Side-chain swaps in a minibinder against an IS30 family transposase

The target was an IS30 family transposase from Bacillota, possibly a single domain of it.

Target sequence: MRKAALNNLKGRSIEQRPEEVKKRDEYGNWEMDSVVGSGKACLLVLTERKTRQEKIFKMNNKTQEEVKKVIDRIEREYKDEFSNIFKSITMDNGGEFLNKDGIERTCLKDGKRRTTCYYAHPYSAWERGSNEVANKLIRRFVPKGTNIDKLKESEIKRIENWINNYPRRMFGYKSANQMVI

Starting binder sequence: DYKELYEIFEFFKELAKDMTKKELKAQARVMNEFYKEVKDKDEESKPYASMLKKEYKYFKKLIEKR

Modelled complex:
């Protein structure tokens, strides 16, 4: 039963992901989410589905412009390797993520696609698995109510490093069991 | 493992200097929740549980001083 009724989104439904992306057995497929605090600033979090590698960035506010700035910054760092590292990015339909072209199109060349965006169905429990674990680990350092405006870039880098080195089996175990195919 | 755990504790001590009482309470609550989750998992989690307990106690004292 086909349900590919895209809701005027310019993105691709999560059901359109290739089988290898669905199986979590290939590096380069990320889930993206935002983590809000008590102020205007928030965190943009990318979680790689195979390895659970985390990348965490500060946004000055929860907007499409700030999301694009972060993705562009990552591309400038990785340059030609960006597309190999970020083969796909899956996100919910949050307002900050709706600039599909801003996320997908390179900032280094004439508008070529740097990654492929997929958009989750609203309220799908299946689609929140990896991000739930990531958010739990982040909330260890940045509880709800934290004023993220006060966090320095260097402090966010330290949190990122610790989350990537923290014993994942203690905190991420639930999500891994759900997604192994 | 030991070195990383001490570095995390020192990081929280530095952050605590600028935290409000509300933020201190939120951090302490999360530290305790994580402690409960890991304290009996396995031998490898014992140092992490011990450090979480120390972090929690440190934050509780800061809260009480107000």
């Amino acid at each position: 039963m086909r349900k590919a009724a895209l809701n005027n989104l310019k993105g691709r439904s999560i059901e359109q992901r290739p089988e290898e992306v669905k199986k979590r057995d290939e590096y380069g497929n990320w889930e993206m989410d935002s983590v809000v605090g008590s102020g205007k600033a928030c965190l943009l979090v990318l979680t790689e589905r195979k390895t659970r590698q985390e990348k965490i960035f500060k946004m000055n506010n929860k907007t499409q412009e700030e999301v694009k700035k972060v993705i562009d910054r990552i591309e400038r760092e990785y340059k030609d390797e960006f597309s190999n590292i970020f083969k796909s990015i899956t996100m919910d339909n949050g307002g900050e993520f709706l600039n599909k072209d801003g996320i997908e199109r390179t900032c280094l060349k004439d508008g070529k696609r740097r990654t492929t965006c997929y958009y989750a169905h609203p309220y799908s429990a299946w689609e929140r698995g990896s991000n739930e674990v990531a958010n739990k680990l982040i909330r260890r350092f940045v509880p709800k109510g934290t004023n993220i405006d006060k966090l320095k870039e260097s402090e966010i880098k330290r949190i990122e490093n610790w989350i990537n080195n923290y014993p994942r089996r203690m905190f991420g175990y639930k999500s891994a069991n759900q997604m192994v195919i | 493992d030991y070195k990383e755990l001490y570095e995390i504790f020192e990081f929280f001590k530095e952050l605590a200097k600028d935290m409000t009482k509300k933020e201190l309470k939120a951090q302490a609550r999360v530290m305790n929740e994580f402690y409960k989750e890991v304290k009996d998992k396995d031998e490898e989690s014992k140092p992490y549980a011990s450090m979480l307990k120390k972090e929690y106690k440190y934050f509780k004292k800061l809260i009480e001083k107000r």

Every structure and binding outcome described here was computed, and none was measured.

Step 1 made the swaps E7K/K41S, and predicted affinity fell sharply. The binder's Glu7 had lightly touched target Arg158 and Trp162, while its loop residue Lys41 had grazed target Arg169, Met170 and Phe171. The variant could not be placed reliably. A lysine near Arg158 might have been repelled, but the two effects could not be separated. The starting sequence remained the working design.

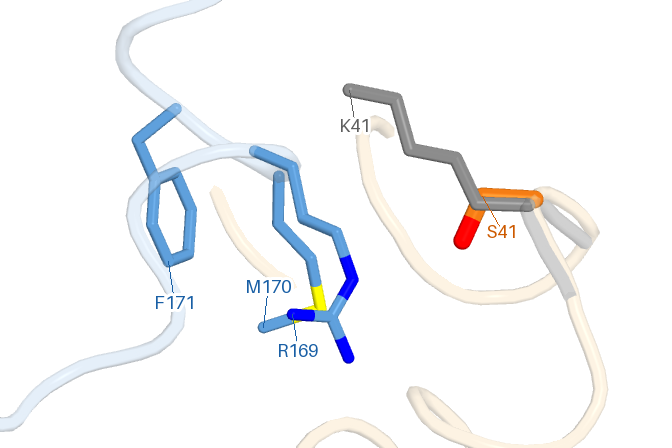
K41S overlaid on the earlier pose near target Arg169, Met170 and Phe171, with the old side chain gray, the new one orange and target residues blue. Throughout, dashed lines are the polar contacts of just the one model drawn; a bond that most other predictions lack is treated as absent in the text.

Step 2, D18T/Q27F, made the modelled interface deteriorate severely. In the binder, Asp18 had hydrogen-bonded through its backbone to target Lys150, and Gln27 had rested against target Pro143. Threonine retains the backbone groups but branches close to them, and phenylalanine replaces a flexible amide with a bulky ring. Either could have disturbed the fit, and neither was kept.

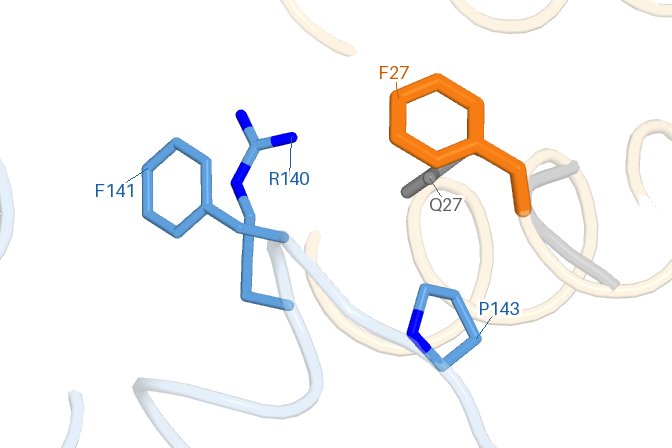
Q27F overlaid on the earlier pose beside target Arg140, Phe141 and Pro143.

In step 3, F11I/F12Y was predicted to be highly damaging. On the binder's first helix, Phe11 had lain against target Glu155, Ile159 and Trp162, and Phe12 against target Arg140 and Phe141. Isoleucine offers less surface than a ring, while tyrosine adds a hydroxyl that is costly to bury without a partner. The pair was discarded.

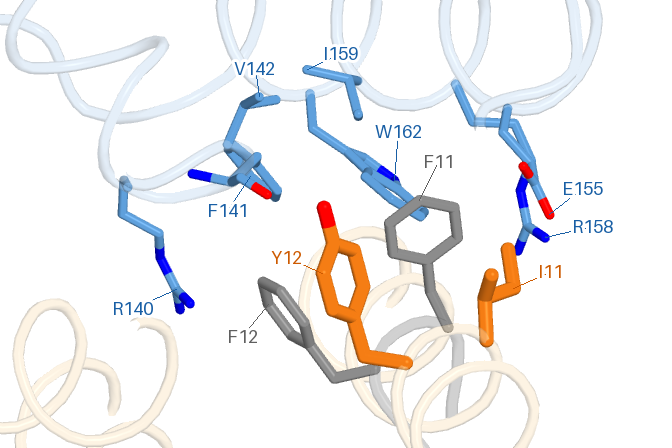
F11I/F12Y overlaid on the earlier pose among target Arg140, Phe141, Glu155, Ile159 and Trp162.

Step 4 introduced E7D/E37P, leaving the binder much less likely to bind, by the model. Aspartate preserved the charge at binder position 7 but shortened its reach toward target Arg158 and Trp162. Proline removed the carboxylate with which binder Glu37 had formed a salt bridge to target Lys136, and may also have distorted the second helix. Both swaps were dropped.

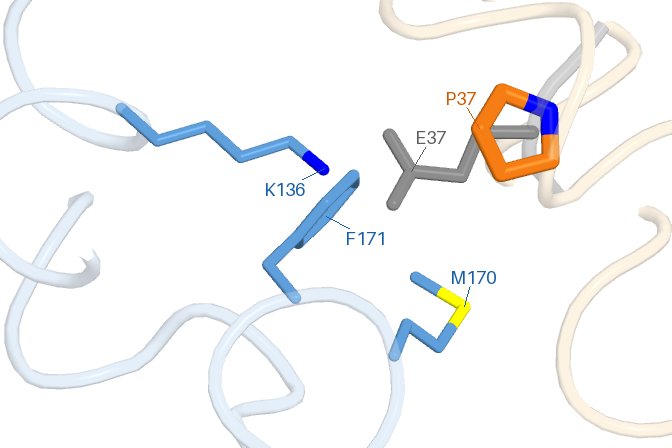
E37P overlaid on the earlier pose near target Lys136, Met170 and Phe171.

With K41S/P47S in step 5, predicted affinity dropped steeply, and the pair was rejected. The binder's Lys41 had only brushed target Arg169, Met170 and Phe171, and its Pro47, in the third helix, had no consistent target contact. Such sparse contacts did not explain the loss, although two serines might have loosened the binder around its loop.

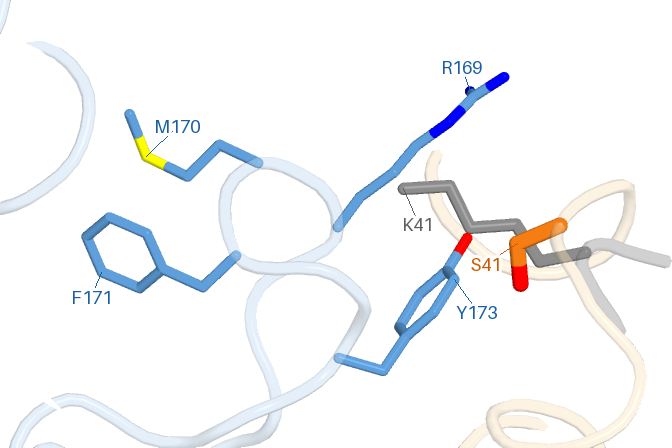
K41S beside target Arg169, Met170, Phe171 and Tyr173.

The swaps of step 6, F11L/E44P, were predicted to be deleterious. Leucine kept binder position 11 hydrophobic but lacked the flat ring that had met target Ile159 and Trp162. Proline at binder position 44 could not reproduce the glutamate's salt bridge with target Arg169. No dependable complex emerged, and the working design stood.

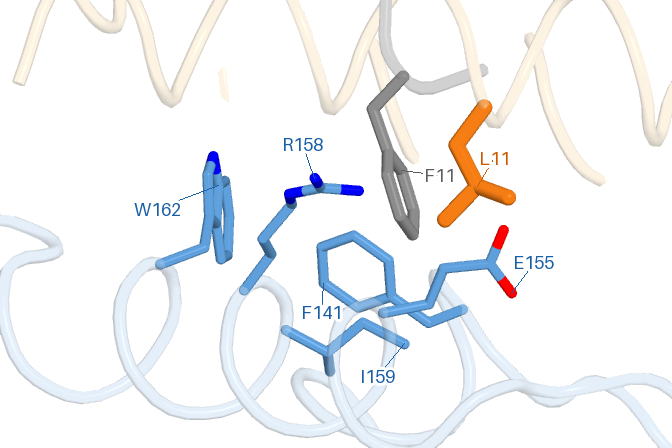
F11L among target Phe141, Glu155, Arg158, Ile159 and Trp162.

Step 7 tested L15V/Y48W, and the modelled interface deteriorated greatly. Binder Leu15 had just reached target Leu151 and Glu155, so the shorter valine may have fallen short. Binder Tyr48 had nestled against target Tyr166, Pro167 and Met170, where tryptophan may have been too large. Neither swap was retained.

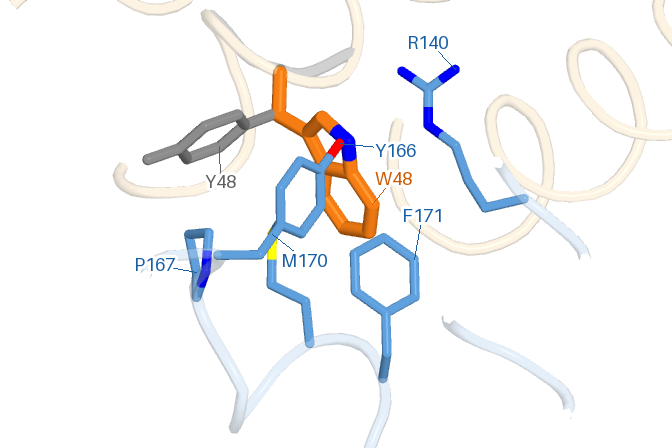
Y48W overlaid on the earlier pose near target Arg140, Tyr166, Pro167, Met170 and Phe171.

Step 8, the single swap L52Y, was predicted to be very damaging and was set aside. Leu52, on the binder's third helix, had made only glancing contact with target Arg140, too little to explain the result. Leucine may instead have supported the binder's own packing in a way that a larger, more polar ring could not.

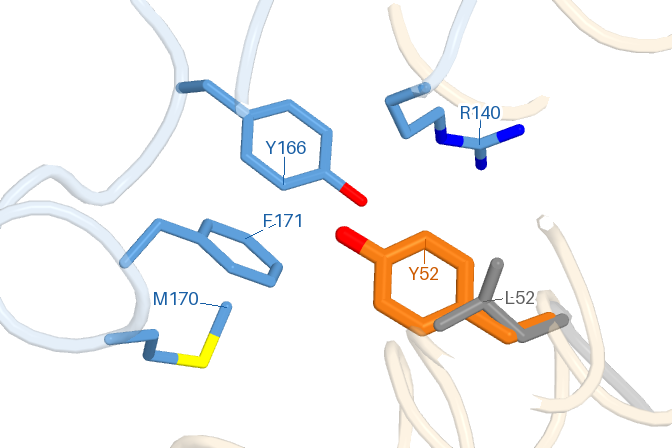
L52Y overlaid on the earlier pose near target Arg140, Tyr166, Met170 and Phe171.

In step 9, K41S/E55L lowered predicted affinity. Besides shortening binder Lys41, it removed the charge with which binder Glu55 had paired with target Arg140. Losing that salt bridge was a plausible cause, but K41S was never tested alone, so its share remained unknown. The working design was unchanged.

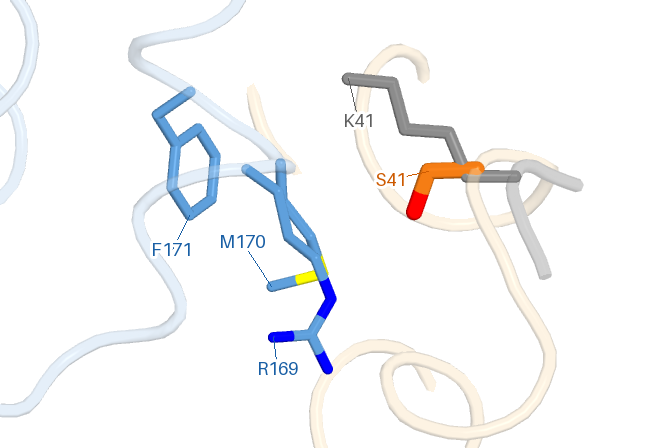
K41S overlaid on the earlier pose beside target Arg169, Met170 and Phe171.

Step 10 made the swap A26N, and the modelled interface improved. Ala26, on the binder's second helix, had only skimmed target Pro143 and Lys144. Asparagine reached far enough to hydrogen-bond to the backbone of Lys144. Loops often leave backbone groups free for such a partner, and the new bond probably accounted for the gain. This variant became the working design.

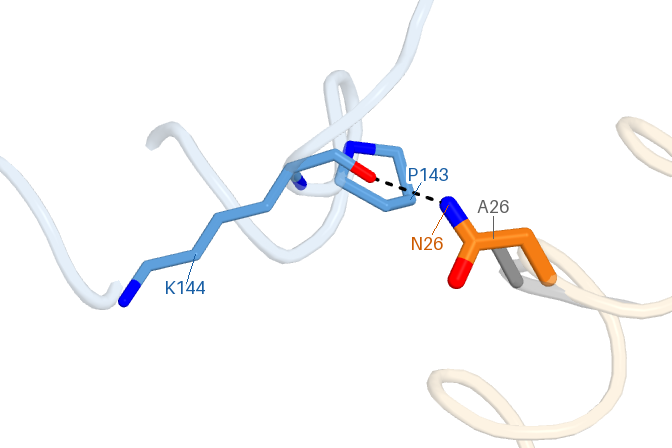
A26N beside target Pro143 and Lys144.

Step 11, L52E, caused a large fall in predicted affinity and was not kept. A glutamate at binder position 52 might have paired with target Arg140, which the leucine had grazed, yet the model found no convincing arrangement. Together with step 8, this suggested that leucine's compact, nonpolar shape mattered more than its slight target contact.

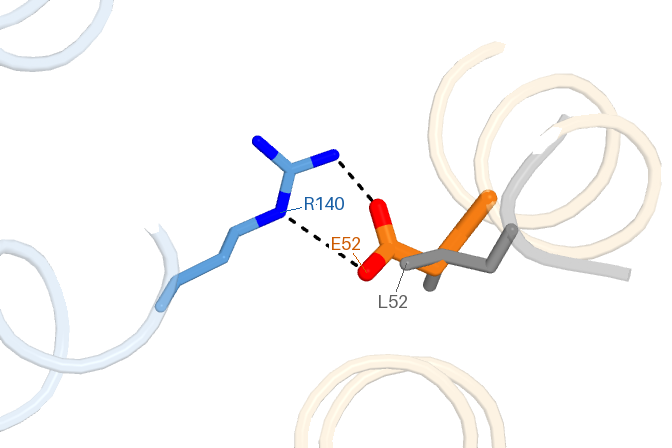
L52E near target Arg140.

F12I/Y48M, in step 12, made the binder far less likely to bind, by the model. In the working design, Phe12 lay against target Arg140 and Phe141, while Tyr48 hydrogen-bonded to Arg140 and leaned on target Tyr166 and Met170. Methionine lacked both the ring and the hydroxyl, and isoleucine branches near the backbone, which can fit a helix poorly. The pair was abandoned.

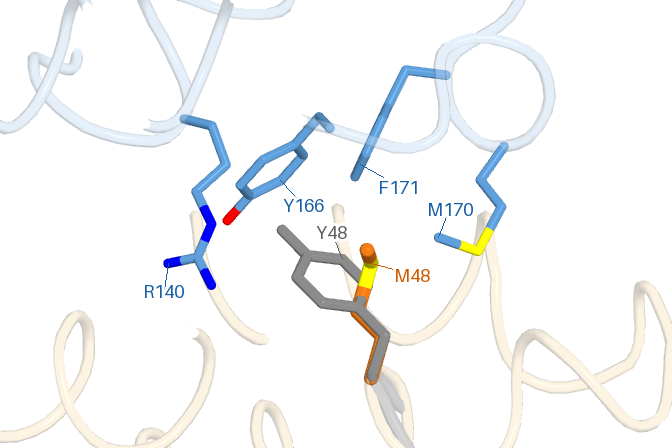
Y48M overlaid on the earlier pose near target Arg140, Tyr166, Met170 and Phe171.

Step 13 introduced Q27R, which was predicted to be strongly deleterious. In the working design, Gln27 hydrogen-bonded to the backbone of target Arg140 as well as resting on target Pro143. Arginine can also donate hydrogen bonds, but it is longer and charged, and probably could not fit the same space. Glutamine stayed.

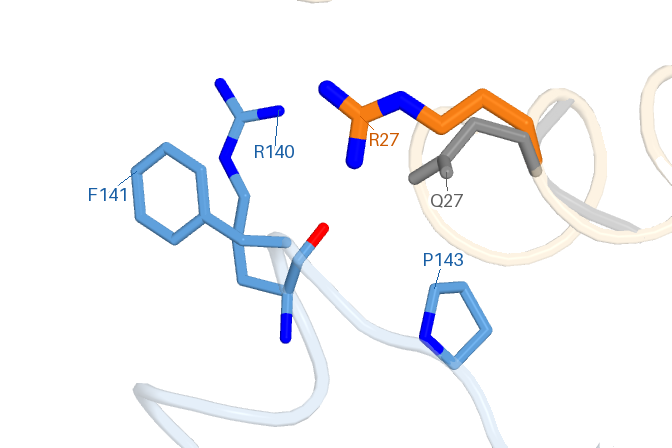
Q27R overlaid on the earlier pose beside target Arg140, Phe141 and Pro143.

In step 14, F12L/D18N raised predicted affinity. Binder Leu12 touched target Arg140 and Phe141 more lightly than phenylalanine had, and binder Asn18 preserved the backbone hydrogen bond to target Lys150. Elsewhere, binder Phe11 gained contact with target Phe141, binder Val38 settled against target Phe171, and binder Glu23 bonded to the backbone of target Asn147, as it had at the start. The smaller leucine may have let the helices seat better, though neither swap could be credited alone. Both entered the working design.

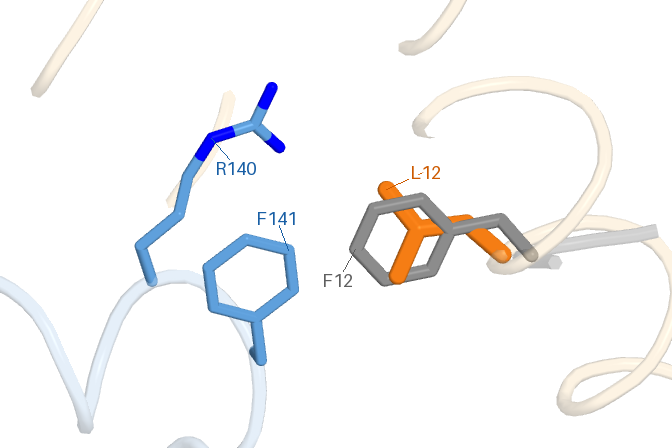
F12L beside target Arg140 and Phe141.

Step 15 combined N26E/F34E, and the modelled interface deteriorated badly. Unlike binder Asn26, a charged glutamate could not donate a hydrogen bond to the backbone of target Lys144. Binder Phe34 had lain against target Lys136, Arg140 and Phe171, where a ring can cover both an aromatic neighbour and the carbon stems of basic side chains. Nearby positive charges apparently did not compensate for these changes, which were discarded.

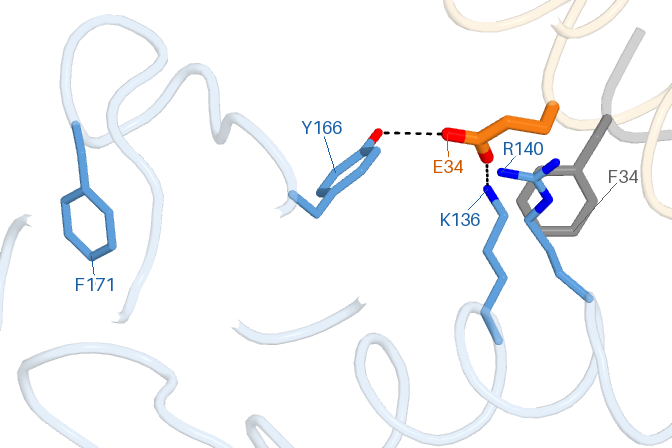
F34E among target Lys136, Arg140, Tyr166 and Phe171.

The pair in step 16, E4M/N32L, was predicted to be advantageous. Binder Glu4 had contacted target Trp162, and methionine extended this to target Tyr166, as suits a flexible, nonpolar chain among aromatic rings. Binder Glu7 now lay against Trp162, while binder Phe11 lost its contact with target Phe141. Binder position 32 made no lasting target contact before or after, but leucine may have stabilized the second helix, so the gain could not be assigned to methionine alone. Both swaps were carried forward.

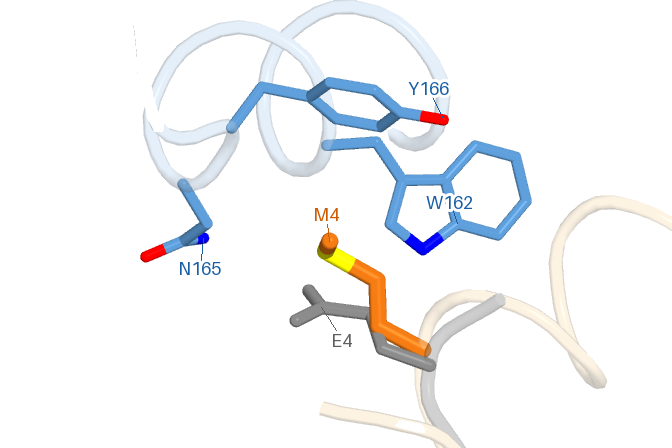
E4M beside target Trp162, Asn165 and Tyr166.

Step 17, E7R/Q27D, sent predicted affinity sharply down and was rejected. Arginine reversed the charge of binder Glu7, which had rested on target Trp162. Aspartate was shorter than binder Gln27 and lacked the amide that had bonded to the backbone of target Arg140. Either change could have been responsible.

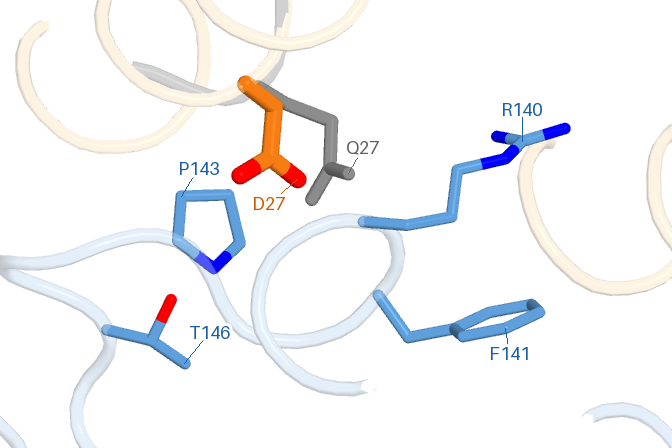
Q27D overlaid on the earlier pose near target Arg140, Phe141, Pro143 and Thr146.

The best design overall was that of step 16, carrying E4M/F12L/D18N/A26N/N32L. By the model, it was far more likely to bind than the starting sequence, and its interface was predicted with confidence.

Final binder sequence: DYKMLYEIFEFLKELAKNMTKKELKNQARVMLEFYKEVKDKDEESKPYASMLKKEYKYFKKLIEKR

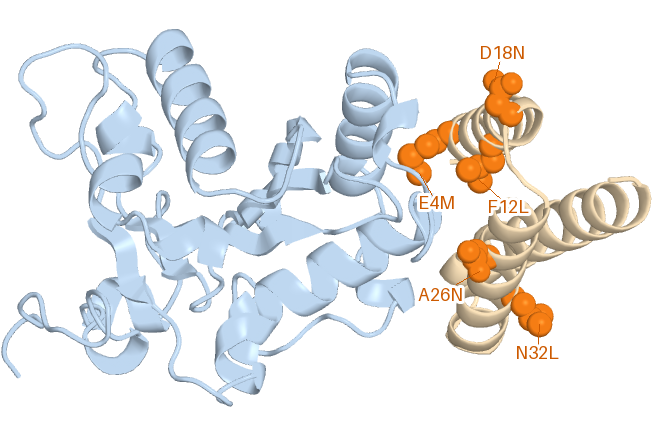
The whole final complex, with the target pale blue, the binder pale orange and side chains that differ from the start as orange spheres.

The predictions favored broad nonpolar contact with this target. On the binder's first helix, Met4, Ile8 and Phe11 gathered around target Trp162 and its neighbours Phe141, Ile159 and Tyr166, with Glu7 alongside, and Leu15 met target Leu151. Further along the binder, Val30 covered target Arg140 and Pro143, while Phe34, Val38, Lys41 and Tyr48 spread over the patch around target Met170 and Phe171. The modelled preference was for rings at binder positions 11, 34 and 48 and leucine at 12, although these were only ever changed in pairs.

The predictions also favored polar groups matched to specific partners. The binder's Asn26 and Gln27 offered neutral amides to the target backbone at Lys144 and Arg140, its Glu23 reached the backbone of target Asn147, and its Asn18 kept a backbone bond to target Lys150. Binder Glu23, Glu37, Asp42 and Glu55 formed salt bridges with target Lys150, Lys136, Arg169 and Arg140, respectively.

The clearest changes to avoid, each predicted to be damaging on its own, were arginine at binder position 27 and tyrosine or glutamate at 52. Paired swaps argued more tentatively against replacing the binder's Glu7 or Lys41, putting proline in its helices, removing its salt bridges, or trading a well-seated ring for an acid simply because the nearby target surface was basic.